YbeY is a bacterial endoribonuclease involved in the maturation of ribosomal RNA. The site in this study spanned a strand surface including T36, R65, N67 and Y107, a helical stretch including R82 and F83, and loops bearing F97, E99 and F102.

Target sequence: MSATSPHQTSTRYVRSSPRPLLESFTQESVMRKRITLLATRRIQRKAALRRLVKSVLDAQGCNKRVNIVLTDDETLRDLNERFKGRKGPTDVLAFDFEEPDFLGEVYVSLDRAREQALDYGVSEEEEIERLVLHGLLHLLGYPHTQMEPIMKRYLG

The starting design, an 85-residue minibinder, met this site mainly with its second and third helices.

Starting sequence: MARELSEAELRRAAERFAEEAARQLRALVRRTSDPEALLAVYKRLMRKYREQFAELAGGTDMMPVFHWRIIRVVQEVVRDSPGAD

The predicted pose of the binder on its target:
Amino acid sequence: MSATSPHQTSTRYVRSSPRPLLESFTQESVMRKRITLLATRRIQRKAALRRLVKSVLDAQGCNKRVNIVLTDDETLRDLNERFKGRKGPTDVLAFDFEEPDFLGEVYVSLDRAREQALDYGVSEEEEIERLVLHGLLHLLGYPHTQMEPIMKRYLG
Amino acid sequence: MARELSEAELRRAAERFAEEAARQLRALVRRTSDPEALLAVYKRLMRKYREQFAELAGGTDMMPVFHWRIIRVVQEVVRDSPGAD
């Protein structure tokens, strides 16, 4: 009923026919317009992550755009120190822009996600989804004390 | 009237906007270390240049290019702060 498998990376091959991706244009175009997903390295199940974000935004009736940035510890540490006044490692940051068409930005450390996935006994991709959802709920105005039960609803 | 910009032209525009934002962020970092003030200016600069870039880009979604340039600028500004020397 919900799961569309994004299983292929064939959309990234270099020299094939000029425009074989009409159906992917339809779906990716919608995701690209509302959800911008950037990663400093290749990650598995990127389409599933986009679908998770889309499902949350749809459930909240949110038509605003959001940027999801999967990056490294150095970037999050720098942002955390300069914009939040906090030192030390951090796994996720959310910046609410308070604009009519732009929800904000979620930054996730892939380094922290990898380490935490090992600690929790889950896959790296599962931990990335958890961290992204955490930041997204923050942008949507959920108090931190209520996040865990809500996150369980979206993650299963 | 206005012609469509190529992807290469849009990438160069994103770089110019990021460089302008960098100059303003560097100037601010020299005057204050208050995180609330820095974040407020960052959000204002991002809004300003996002709007300008969106107008140039028309319907083309090149915002990820602009955003990545800003992330790198922020890292450079922090690295060049007094604590870096």

All structures and binding outcomes here were computed, and none was measured.

## Variant 1: binder position 38

With L38->Q in helix 2, computed binding stayed about level. The leucine had lain against target R82 and F83. Glutamine kept both contacts and added a hydrogen bond to R82, but the pose shifted and binder V74 left target F83, so gains and losses may have cancelled. The starting design remained the running best.

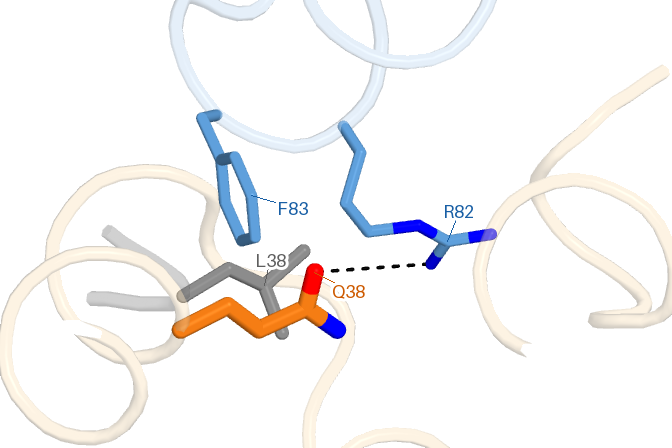
L38->Q beside target R82 and F83, with the old side chain gray, the new one orange and target residues blue. In every panel, a dashed line is a polar contact in that particular model; the text goes by what most predictions agree on, which may be fewer bonds.

## Variant 2: binder position 67

H67->F, in helix 3, was predicted to boost binding greatly, and this variant became the running best. Histidine had touched target L38 and hydrogen-bonded to target E105 and Y107. In a shifted pose, phenylalanine lay instead against target T36, R65, N67 and F102, while binder R50 gained a salt bridge to target D101. A nonpolar ring can cover the carbon-rich parts of such side chains without burying polar atoms of its own, which probably outweighed the lost hydrogen bonds.

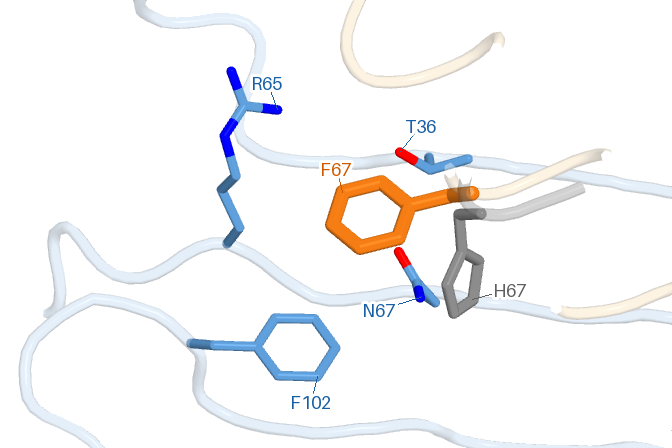
H67->F with target T36, R65, N67 and F102, the old binder laid onto the new pose.

## Variant 3: binder position 63

The M63->R variant scored far below the running best. Methionine, in helix 3, had rested on target R65, and arginine put a second positive charge beside that residue. The pose moved, binder F67 lost target N67 and F102, and the bridge from binder R50 to target D101 broke. Repulsion probably disturbed the surrounding fit.

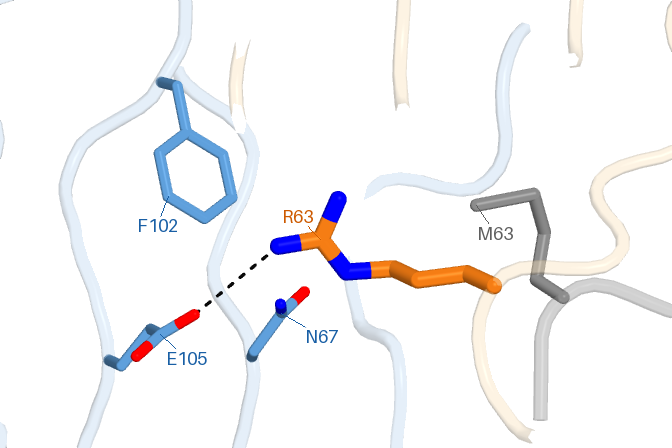
M63->R with target N67, F102 and E105, the old binder laid onto the new pose.

## Variant 4: binder positions 38 and 84

Together, L38->E and A84->L were predicted to be very harmful. Glutamate kept the leucine's contacts with target R82 and F83 and formed a salt bridge to R82. Loop position 84 only grazed the target, at R82 before and E81 after. The pose shifted, separating binder R50 from target D101 and binder V74 from target F83. A charge beside the F83 ring may have been costly, but neither mutation was tested alone.

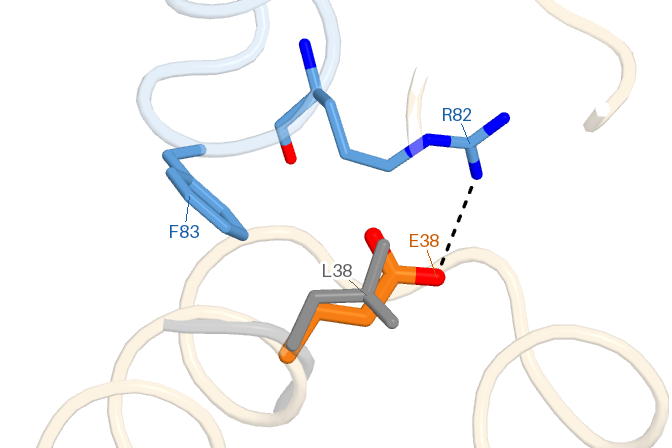
L38->E next to target R82 and F83.

## Variant 5: binder positions 68 and 75

Computed binding went up with W68->E and Q75->F, both in helix 3, and the pair was carried forward in the new running best. Glutamate touched target L38, as tryptophan had. At position 75, glutamine had touched only target T75, whereas phenylalanine also reached target V69, T71 and Y107. Binder R79 lost its salt bridge to target E74. Either the broader packing or the exchange of a bulky tryptophan for an acid could have contributed, and this variant could not distinguish them.

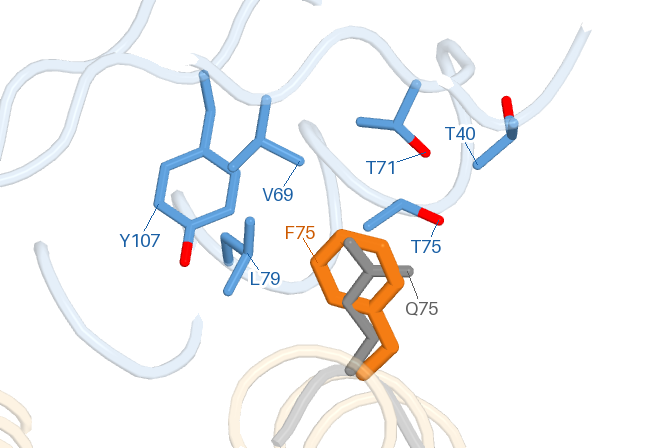
Q75->F among target T40, V69, T71, T75, L79 and Y107.

## Variant 6: binder position 67

F67->S was inferior to the running best by the score. Serine retained target T36 and hydrogen-bonded to target N67, but gave up the ring's contacts with target R65 and F102. The bridge from binder R50 to target D101 also disappeared. As with histidine, a hydrogen bond seemed a poor substitute for broad nonpolar contact here.

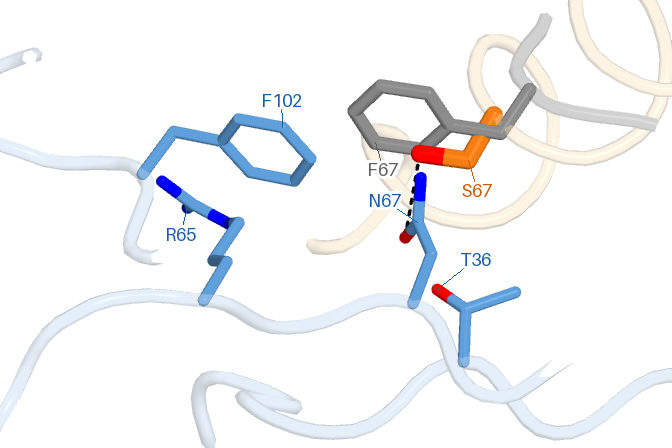
F67->S facing target T36, R65, N67 and F102.

## Variant 7: binder position 46

M46->Q was predicted to be harmless but no improvement, and it was not kept. Glutamine preserved the methionine's contact from helix 2 to target F97, reached target F102 and hydrogen-bonded to target E105. Binder V78 meanwhile lost target F83. The new bond may only have repaid the cost of taking an amide out of water.

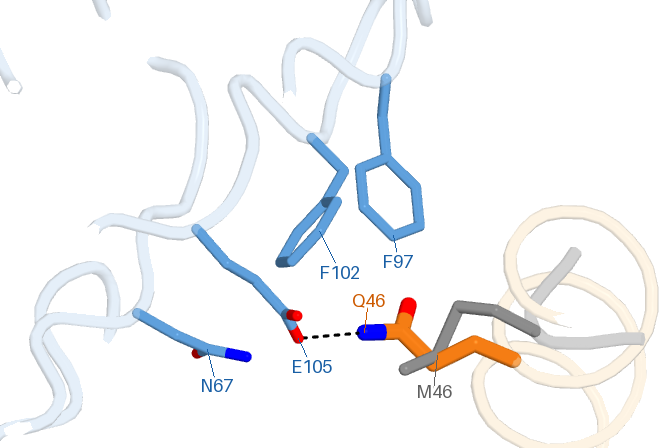
M46->Q near target N67, F97, F102 and E105.

## Variant 8: binder positions 43 and 61

The combination of K43->V and D61->L was predicted to diminish binding severely. In helix 2, K43 had hydrogen-bonded to the backbone of target D96 and lain along target F97, while D61, in a loop, had touched target K33. The variant could not be placed reliably on the target, so its contacts were unknown. Valine lacks lysine's reach and side-chain hydrogen bonding, but the loss could have come from either mutation.

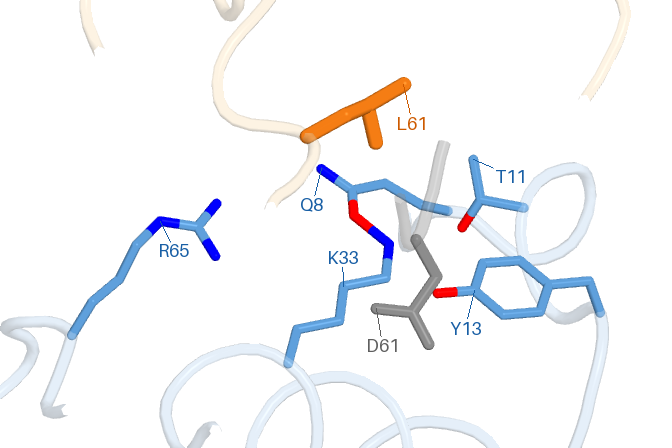
D61->L with target Q8, T11, Y13, K33 and R65, the variant laid onto the earlier design's pose.

## Variant 9: binder position 47

The R47->K variant scored about the same as the running best, which stayed in place. Both side chains reached from helix 2 to target E99. The swap preserved a long, positively charged residue near that acid, and arginine's particular head group appeared unnecessary.

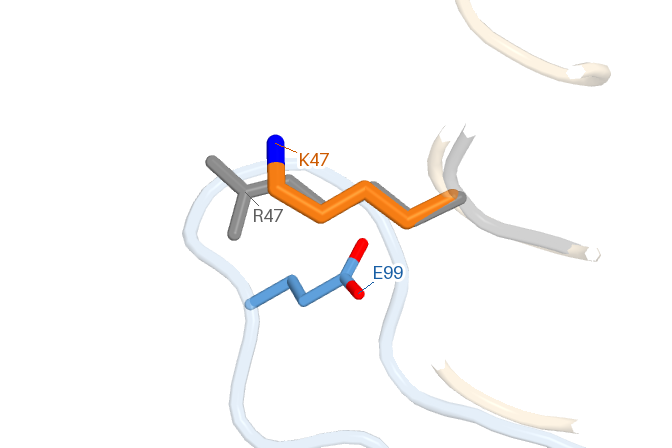
R47->K beside target E99, the old binder laid onto the new pose.

## Variant 10: binder positions 78 and 81

V78->L with S81->T left computed binding essentially unchanged, and neither was adopted. In helix 3, leucine kept the valine's contacts with target L79, R82 and F83 but lost target D78. Both it and the loop threonine made backbone hydrogen bonds to target R82, which serine had only brushed. Binder R79 regained its bridge to target E74, while binder V74 lost target F83, suggesting an even trade.

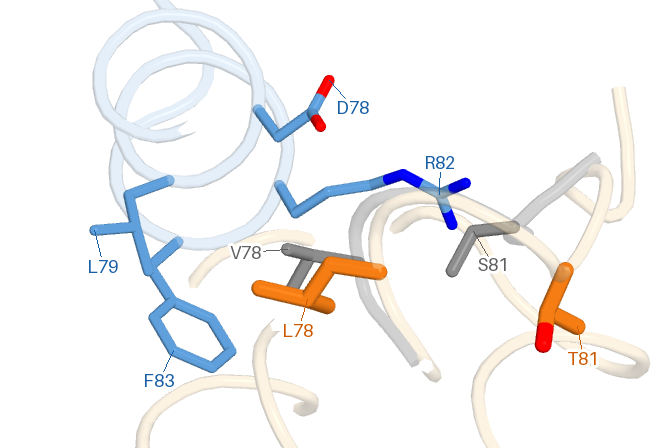
V78->L and S81->T with target D78, L79, R82 and F83.

## Variant 11: binder position 78

Alone, V78->L was neither superior nor inferior by the score, so valine stayed. Leucine again touched target R82 and F83 and made the backbone hydrogen bond, but lost target D78 and L79. Binder F75 picked up target L79, while binder I71 and V74 shed contacts. The larger side chain apparently redistributed the packing without improving it.

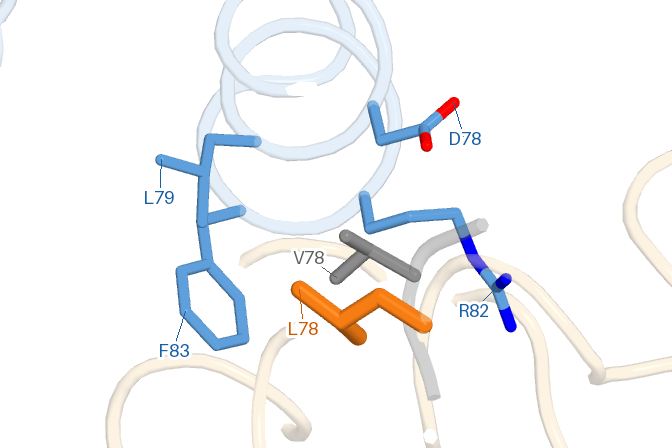
V78->L against target D78, L79, R82 and F83.

## Variant 12: binder position 81

S81->T by itself was predicted to be harmless, with no gain to carry forward. The serine's glancing contact with target R82 again became a backbone hydrogen bond. Such a bond at the rim of an interface competes with water, which may explain its lack of effect.

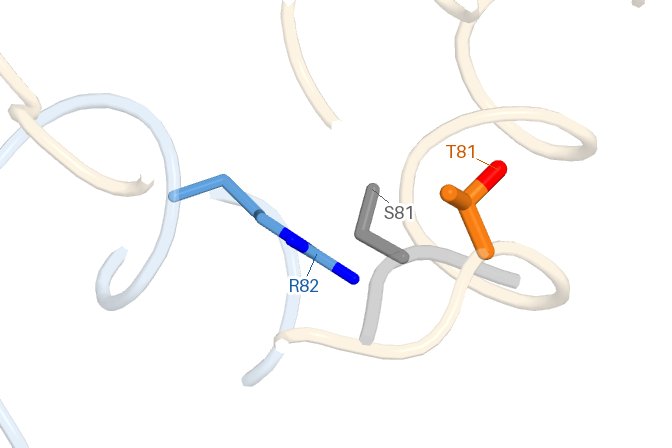
S81->T near target R82.

## Variant 13: binder position 59

Computed binding held steady with G59->D, and the running best was retained. The loop glycine had no consistent contact with the target, whereas aspartate made a backbone hydrogen bond with target K33. This peripheral contact seemed to count for little.

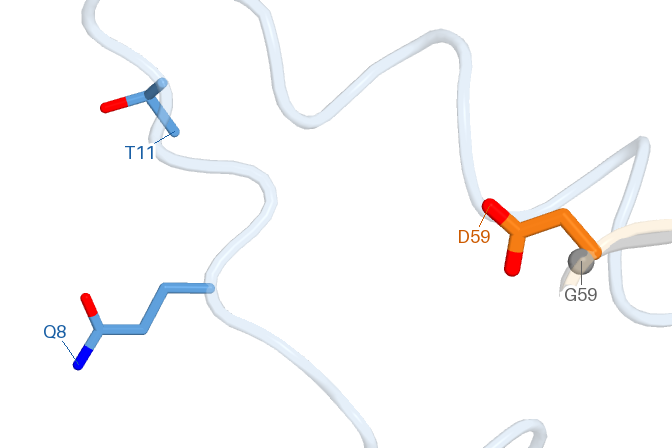
G59->D with target Q8 and T11.

## Variant 14: binder position 47

R47->H scored on a par with the running best and was set aside. Histidine maintained the arginine's contact with target E99 and added a hydrogen bond to it. Since histidine is mostly neutral, the position apparently did not require a full positive charge.

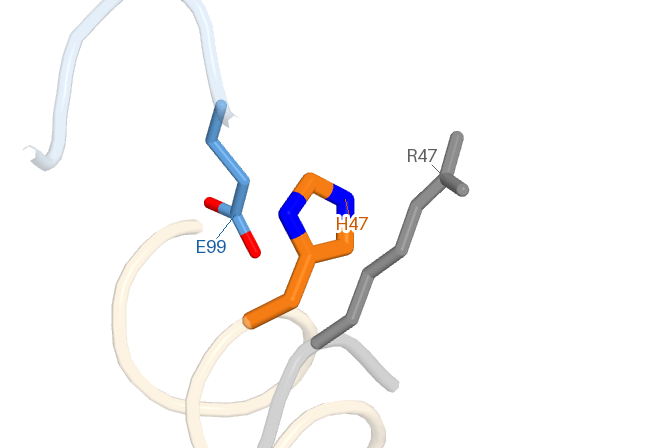
R47->H beside target E99.

## Variant 15: binder positions 7 and 61

With E7->V and D61->I, computed binding went down. Position 7, in helix 1, made no lasting target contact in either form. Isoleucine lost the aspartate's contact with target K33, and in the shifted pose binder F67 left target R65 and binder F75 left target Y107. Both variants with a hydrophobic residue at position 61 thus fared worse, hinting that an acid suited the nearby lysine, although each carried a second mutation.

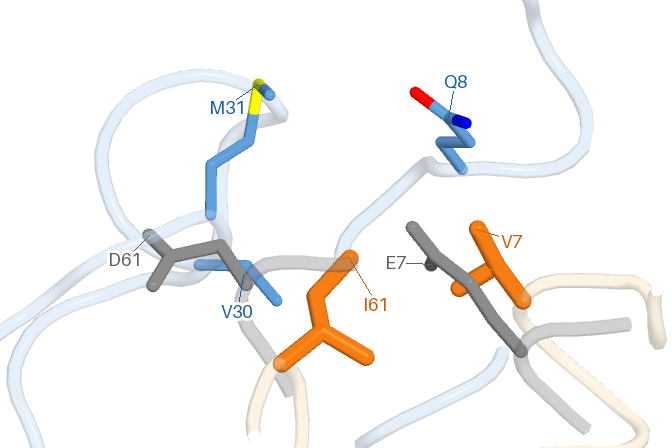
D61->I, from the variant also carrying E7->V, with target Q8, V30 and M31, the old binder laid onto the new pose.

## Variant 16: binder position 75

F75->N was predicted to be about neutral, so phenylalanine stayed. Asparagine touched only target T75, giving up target V69, T71 and Y107. The ring's wider packing therefore seemed dispensable. This raised the possibility that W68->E had supplied the earlier gain, though that mutation was never isolated.

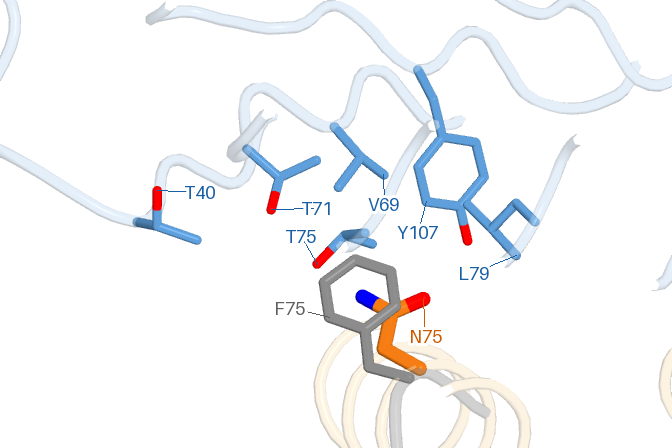
F75->N among target T40, V69, T71, T75, L79 and Y107.

## The design and its target

The best design overall was variant 5, carrying H67->F, W68->E and Q75->F. It scored far above the starting design, and its interface was predicted with confidence.

Final sequence: MARELSEAELRRAAERFAEEAARQLRALVRRTSDPEALLAVYKRLMRKYREQFAELAGGTDMMPVFFERIIRVVFEVVRDSPGAD

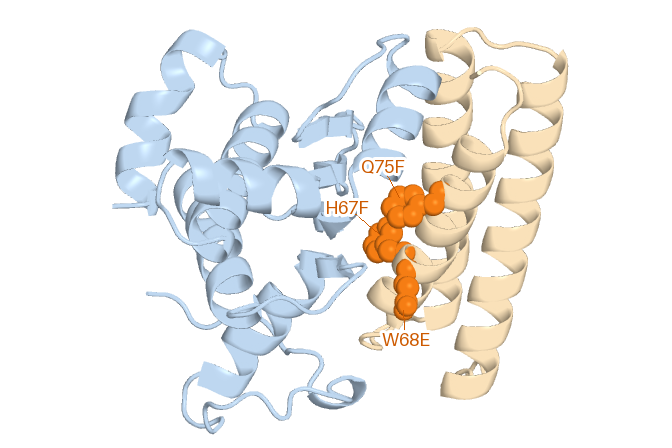
The final complex, with the target pale blue, the binder pale orange and side chains that differ from the start shown as orange spheres.

The predictions most clearly favored a nonpolar ring at binder position 67, set against target T36, R65, N67 and F102, with uncharged methionine beside target R65 at position 63. Binder P35, L38, L39, Y42, V74 and V78 gave target F83 a largely hydrophobic surround, and binder I71 covered target L38, N67 and V69. Binder Y42, K43 and M46 met target F97, and binder R50 bridged target E99 and D101. Several of these residues were never varied, so their roles rested on modelled contacts alone.

Binder positions 46, 47, 59, 75, 78 and 81 tolerated alternatives, and position 38 accepted glutamine, but extra hydrogen bonds at such positions brought no predicted gain. The predictions disfavored a positive charge at binder position 63 and histidine or serine at 67. On the weaker evidence of paired mutations, they favored glutamate at 68, keeping K43 and D61, and avoiding an acid at 38.